Q: What is the target?

A: A pyrin domain-containing protein from Durocryptodira, a group of turtles; the sequence may be just one domain of it.

Q: These are the starting sequences.

Target: MEKTVTDLLLETLEELGKDDLKRFKWKLKEIKVENQYNNIPWGKLETARPVDVAKELLNYYGEHYRVEVTIQVLRSIHRRDLTDRLTKATQAGKGVTKFFPHT

Nanobody binder: QVKLEESGGGLVQAGRSLRLSCAASEHNFSDYNLGWFRQAPGKERESVAVIFPYSGLASYADSVKGRFTISRDNAKKTLYLQMNSLKPEDTAVYYCAARSPDLRDYDSWGQGTQVTVSS

This is the structural model for those sequences.
């Protein structure tokens, strides 16, 4: 059974140490997002574990944009090294040129 | 800011297809959020499709899902919009736009290309 996008996001977040997870959450709160979305409020992120952050990413950004947001935040905290599995998963298995639901 | 130039518009019969292109001149093209927007006379500009720079995923307006496909070629610094099964209500000026990762709003816009769909 192939891993879900949620599984890949969770694994990626779990590879962050405590300090990097704090930086990730703070940047996630501040990142500039597409106009149809709202940033996740700090109150939902402050004490969040990786699993909670993964849930909020889905809730706020939906199935597809959560991946882009995660990659952009990882890049902004200088953890580009963690982005490859996410990029490969979206390009290899998802048919990235197909239309996606508006969420 | 990125210089953007659209092409490929024109007059076309309903049910037919057009492919729009948007040429960019910046070396960091691959990092930009890119999109196609349109504005019909008397209407507000609306988002048609956006392609995300790192995941390669895209988002579409409900009115064009299944008919339009956005794509990008980073080597050619070109954004495309394949428009199939065109309808008269697709008639508009189409703009390509770019958003720097550190901005919320699209801050680079082409001059626009007219698409007219006759019944």
């Amino acid at each position: 059974m192939e891993k879900t996008v949620t599984d890949l996001l969770l694994e990626t977040l779990e590879e962050l140490g405590k300090d990097d997870l704090k930086r990730f959450k703070w940047k996630l709160k501040e990142i500039k997002v597409e106009n149809q979305y709202n940033n996740i409020p700090w109150g939902k992120l402050e004490t969040a574990r990786p699993v909670d952050v993964a849930k909020e990413l889905l809730n706020y950004y939906g199935e597809h944009y959560r991946v882009e947001v995660t990659i952009q935040v990882l890049r902004s905290i200088h953890r580009r090294d963690l982005t490859d599995r996410l990029t490969k998963a979206t390009q290899a298995g998802k048919g990235v040129t197909k239309f996606f639901p508006h969420t | 800011q990125v210089k953007l130039e659209e092409s490929g518009g024109g007059l076309v019969q309903a049910g037919r297809s057009l492919r729009l292109s948007c040429a960019a001149s910046e070396h960091n093209f691959s990092d930009y959020n890119l999109g196609w927007f349109r504005q019909a006379p008397g209407k507000e500009r609306e988002s048609v499709a956006v392609i995300f720079p790192y995941s390669g995923l895209a988002s579409y307006a409900d009115s064009v899902k299944g008919r339009f496909t956005i794509s990008r070629d980073n080597a050619k610094k070109t954004l495309y919009l394949q428009m199939n099964s065109l309808k008269p209500e697709d008639t508009a000026v189409y703009y390509c736009a770019a958003r720097s990762p550190d901005l919320r709003d699209y801050d680079s816009w082409g001059q626009g290309t007219q698409v007219t769909v006759s019944s």

Where do they meet?

A: At a helical surface of the target around Glu68 and Thr90, and a loop around its Glu34. Numbering is sequential along each chain, not by an antibody scheme. All structures and binding outcomes here are predicted, not measured.

Q: Does the mutant with F52N and S55Y, both in CDR2, retain less affinity than the starting design?

A: Yes, far less is predicted. Binder Phe52 rests against target Tyr65 and Glu68, while Ser55 hydrogen-bonds to target Glu68 and Thr90. The mutant has no reliable pose. Losing a ring or crowding the serine's niche could each be responsible.

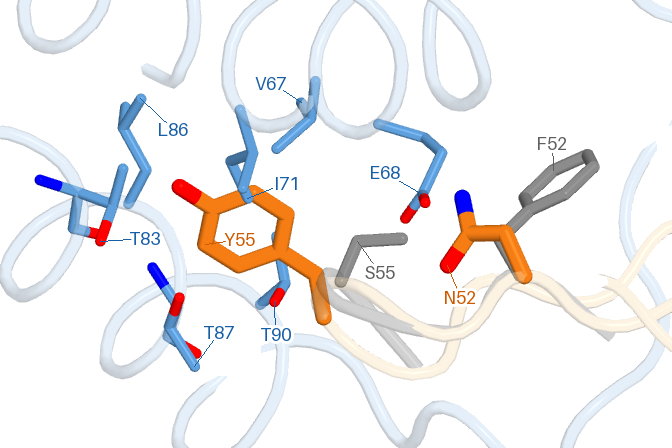
F52N and S55Y laid onto the earlier pose near target Val67, Glu68 and Thr90, with old side chains gray, new ones orange and target residues blue. Dashes in these pictures mark polar contacts in a single prediction; some don't hold up in repeat predictions, and the text doesn't count them.

Q: Do V50W and Y54F, also in CDR2, weaken or strengthen the association?

A: They weaken it greatly in the prediction. Binder Val50 only grazes target Glu34, whereas Tyr54 lies against target Glu68, Ile71, Gln72 and Arg75. No convincing placement remains. Phenylalanine keeps the ring, so tryptophan's bulk is a suspect, but the lost hydroxyl may matter too.

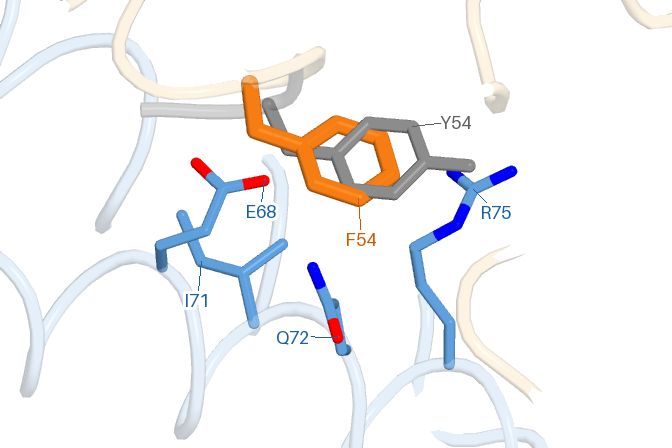
Y54F beside target Glu68, Ile71, Gln72 and Arg75.

Q: Would P101Q in CDR3 make the binder better?

A: Probably not; it looks unchanged. The proline brushes target Lys32. Glutamine reaches target Gln72, and binder Arg99 gains a hydrogen bond to the Lys32 backbone, but with no predicted benefit, so the mutation is not kept.

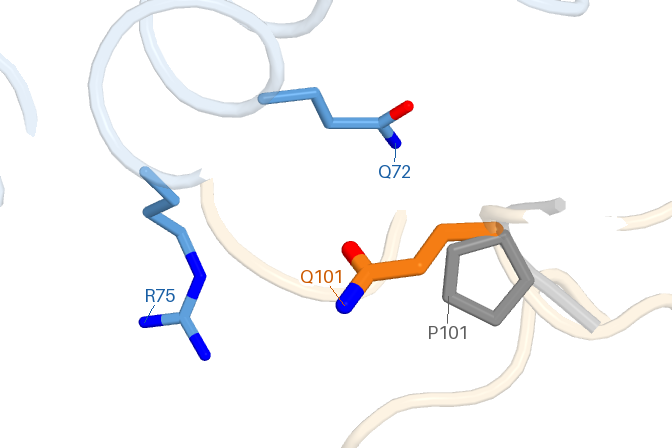
P101Q near target Gln72 and Arg75.

Q: Does the D31L mutant, in CDR1, retain less affinity?

A: No, about the same is predicted. Binder Asp31 forms a salt bridge with target Arg75, while leucine finds no lasting partner. Binder Arg104 also loses its hydrogen bond to the target's Tyr37 backbone. The salt bridge seems dispensable, but the starting design stays.

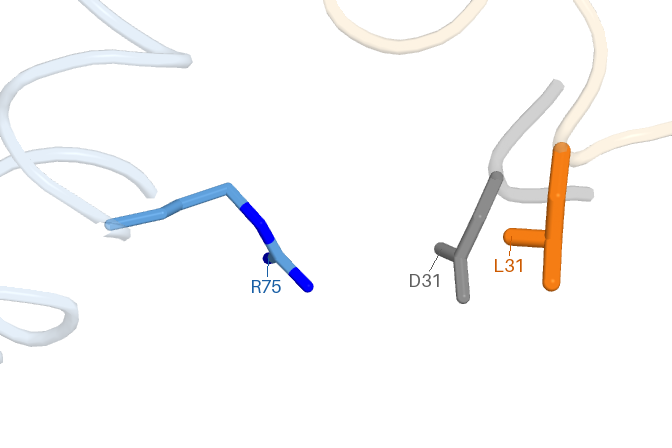
D31L beside target Arg75.

Q: Does L57R in CDR2 weaken or strengthen the association?

A: It weakens it sharply in the model. Binder Leu57 nestles against target His64, Val67 and Thr90; with arginine, the pose is uncertain. A long, charged side chain probably suits this partly hydrophobic patch poorly.

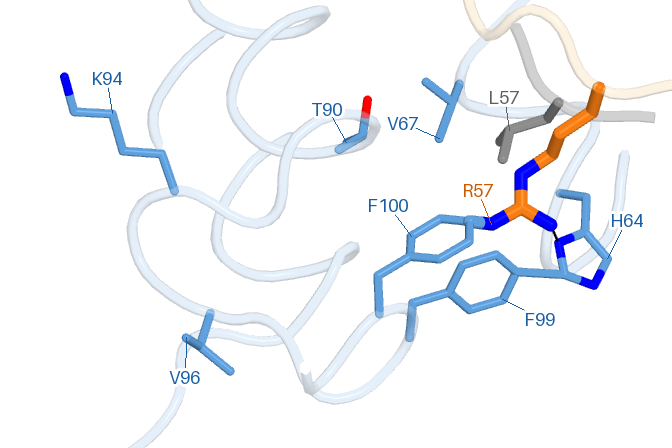
L57R near target His64, Val67, Thr90 and Lys94.

Q: Would V50H with L57S make the binder better?

A: Probably not; it looks far worse, with no dependable pose. Histidine adds bulk near target Glu34, and serine is likely too small and polar to cover target Val67 as leucine does. That fits a need for hydrophobic packing at binder position 57, though neither mutation is isolated.

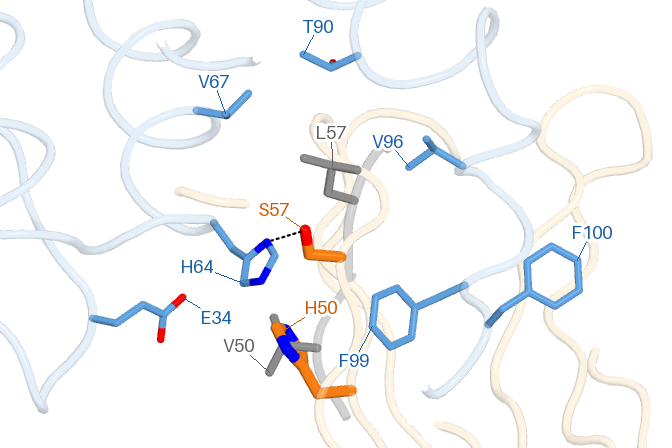
V50H and L57S near target Glu34, His64, Val67 and Thr90.

Q: Does the G56L mutant, in CDR2, retain less affinity?

A: Yes, less is predicted, and its placement is unsettled. Binder Gly56 has no consistent target contact, so lost contacts don't explain this. Glycine may permit a backbone turn that leucine strains.

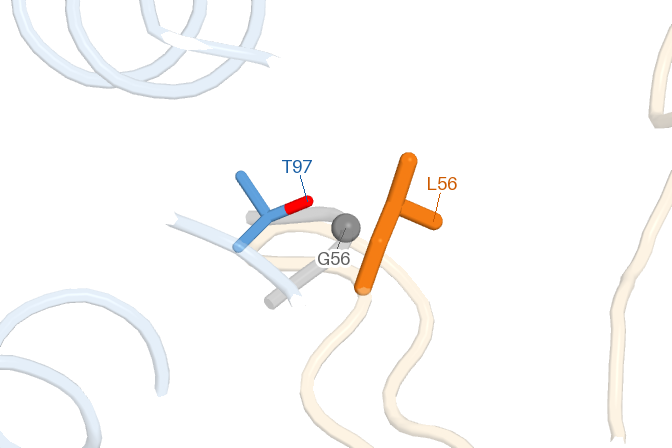
G56L near target Thr97.

Q: Do G56R and the CDR3 mutation R104K weaken or strengthen the association?

A: The prediction is much weaker, with no trustworthy pose. Binder Arg104 hydrogen-bonds to the backbone of target Asn35 and Tyr37. Lysine keeps the charge but lacks arginine's broad fan of donors. Replacing the glycine could also account for the loss.

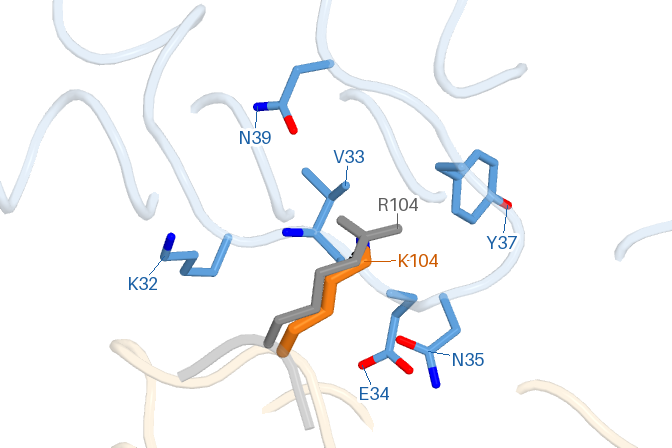
R104K beside the target loop containing Lys32, Glu34, Asn35 and Tyr37.

Q: Would F52H with Y54R make the binder better?

A: Probably not; it looks far worse. Both original CDR2 rings lean on target Glu68, and the mutant finds no clear position. Arginine could in principle pair with that glutamate, but it also brings positive charge near target Arg75, and histidine is less hydrophobic than phenylalanine. Either mutation may contribute.

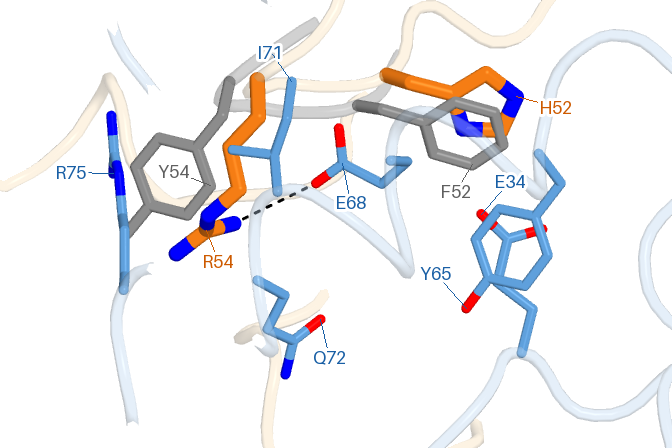
F52H and Y54R near target Tyr65, Glu68, Ile71, Gln72 and Arg75.

Q: Does the Y106N mutant, in CDR3, retain less affinity?

A: Yes, the model gives it far less. Binder Tyr106 both packs against and hydrogen-bonds to target Glu34. With asparagine no firm pose emerges, probably because it has neither the reach nor the flat ring.

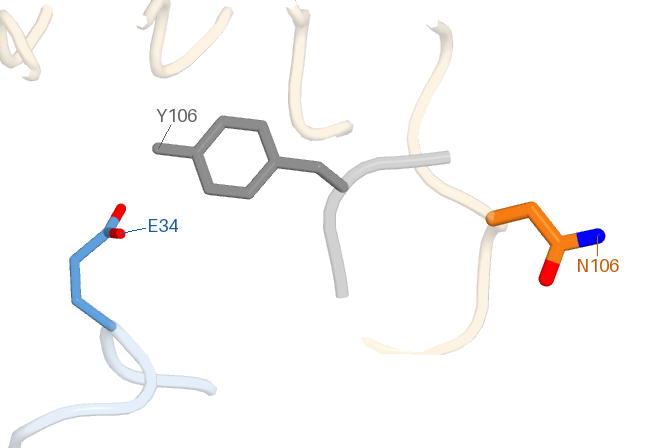
Y106N laid onto the earlier pose beside target Glu34.

Q: Do P53A in CDR2 and L103S in CDR3 weaken or strengthen the association?

A: They are predicted to strengthen it. Binder Pro53 rests on target Glu68, whereas alanine hydrogen-bonds to it through the backbone, plausibly using the amide hydrogen that proline lacks. Binder position 103 skims target Lys32 before and after, and Arg104 gains packing against target Asn35. The credit cannot be divided, and both mutations carry forward in the best design so far.

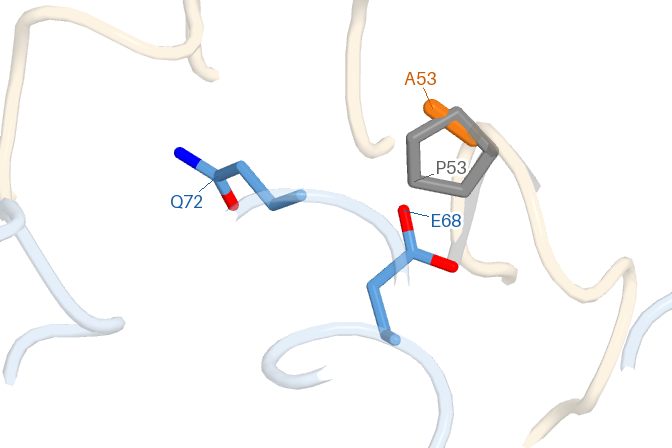
P53A beside target Glu68 and Gln72.

Q: Would S55L make that binder better?

A: Probably not; it looks far worse. Binder Ser55 now touches target Val67, with backbone hydrogen bonds to target Glu68 and Thr90 and a side-chain bond to Glu68. Leucine leaves the pose unresolved. Like tyrosine earlier, it may be too large, and it also removes the hydroxyl.

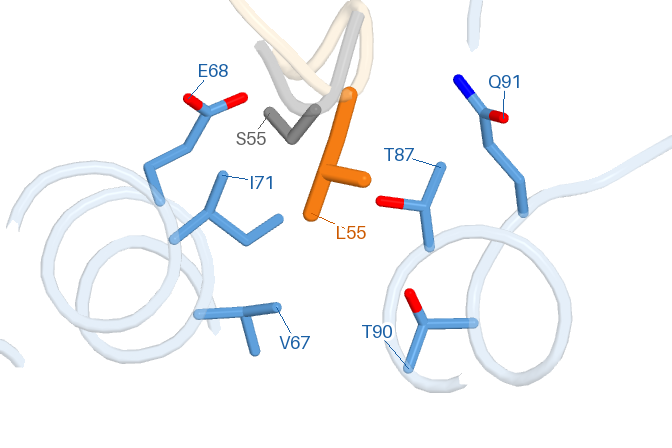
S55L near target Val67, Glu68, Ile71 and Thr90.

Q: Does P101Q, added to the best design so far, leave it with less affinity?

A: No, it is predicted to hold more. Binder Pro101 makes only glancing contact with target Lys32 and Gln72. Glutamine packs against Gln72 and this time hydrogen-bonds to it, as paired amides can. The intervening mutations may have positioned the loop for this. P101Q joins P53A and L103S.

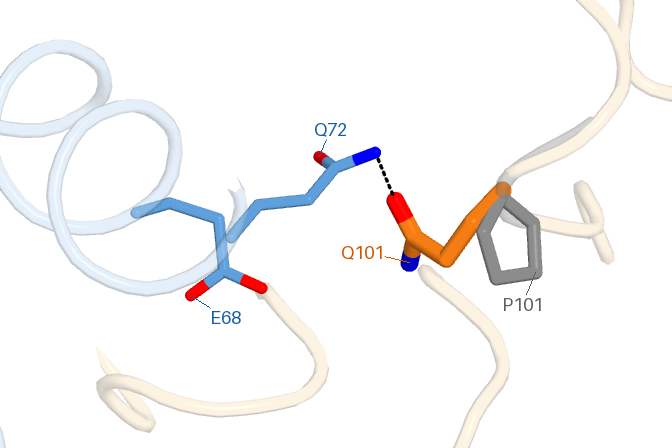
P101Q beside target Glu68 and Gln72.

Q: Do N28T and N33Y, both in CDR1, weaken or strengthen the association?

A: They weaken it greatly in the prediction. Binder position 28 stays clear of the target. Binder Asn33 hydrogen-bonds to target Glu34, while tyrosine bonds to target Glu68 and Gln72 instead. Binder Tyr54 and Ser55 gain some packing, but Phe52 and Ala58 lose target His64, and Leu57 loses target Val67. The larger ring may shift CDR2, though N28T could contribute.

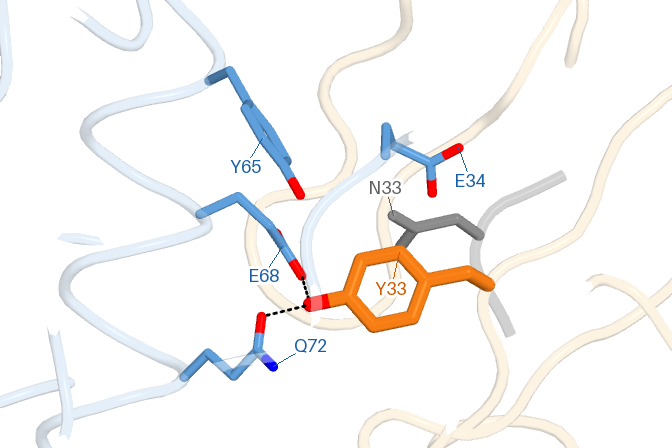
N33Y among target Glu34, Tyr65, Glu68 and Gln72.

Q: Would R104F make the binder better?

A: Probably not; it looks worse. Binder Arg104 now lies along the target loop, hydrogen-bonding to the backbone of Val33, Asn35 and Tyr37. Phenylalanine, whose ring has no such donors, touches only target Lys32. New contacts from binder Tyr54 to target Gln72 and binder Asp102 to target Lys32 apparently don't compensate.

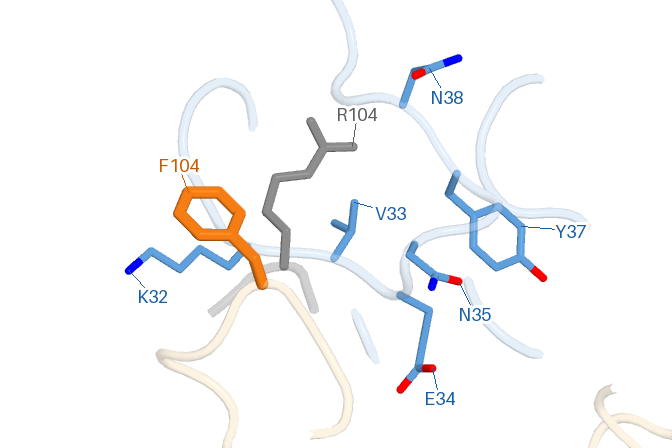
R104F beside target Lys32, Val33, Asn35 and Tyr37.

Q: Does the S55D mutant retain less affinity than the best design so far?

A: Yes, far less is expected, and no credible pose is found. Binder Ser55 hydrogen-bonds to target Glu68, which aspartate would probably repel. All three replacements tried here are also larger than serine and lack its short hydroxyl arm.

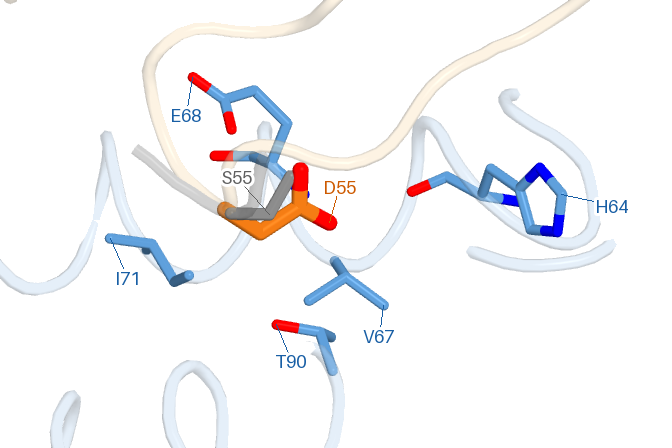
S55D laid onto the earlier pose near target Val67, Glu68 and Thr90.

Q: Which design is best overall?

A: The one carrying P53A, L103S and P101Q. It is predicted to bind far better than the start, with moderate confidence in its interface.

Final sequence: QVKLEESGGGLVQAGRSLRLSCAASEHNFSDYNLGWFRQAPGKERESVAVIFAYSGLASYADSVKGRFTISRDNAKKTLYLQMNSLKPEDTAVYYCAARSQDSRDYDSWGQGTQVTVSS

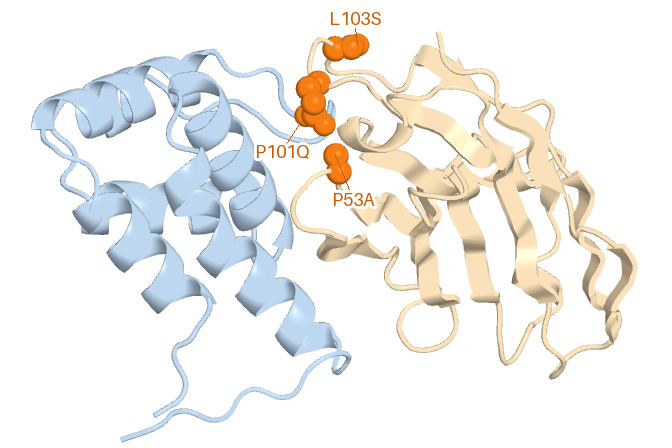
The final complex, with the target pale blue, the binder pale orange and the side chains of P53A, P101Q and L103S as orange spheres.

Q: What does this target want from a binder?

A: The predictions favor a CDR2 fitted around target Glu68, with backbone hydrogen bonds from binder positions 53 to 55, a small hydroxyl at 55, glycine at 56, and leucine at 57 against target His64, Val67 and Thr90. Binder Phe52 and Tyr54 supply aromatic packing, though neither is changed alone.

At the target loop, they favor binder Tyr106, Arg99 and Asn33 around Glu34, and Arg104 donating hydrogen bonds to the backbone. Glutamine at binder position 101 helps by reaching target Gln72, but only once P53A and L103S are present.

They disfavor bulk or negative charge at binder position 55, leucine at 56, arginine at 57, phenylalanine at 104 and a short side chain at 106. Larger residues at 33 and 50 are suspect, but appear only in paired mutations.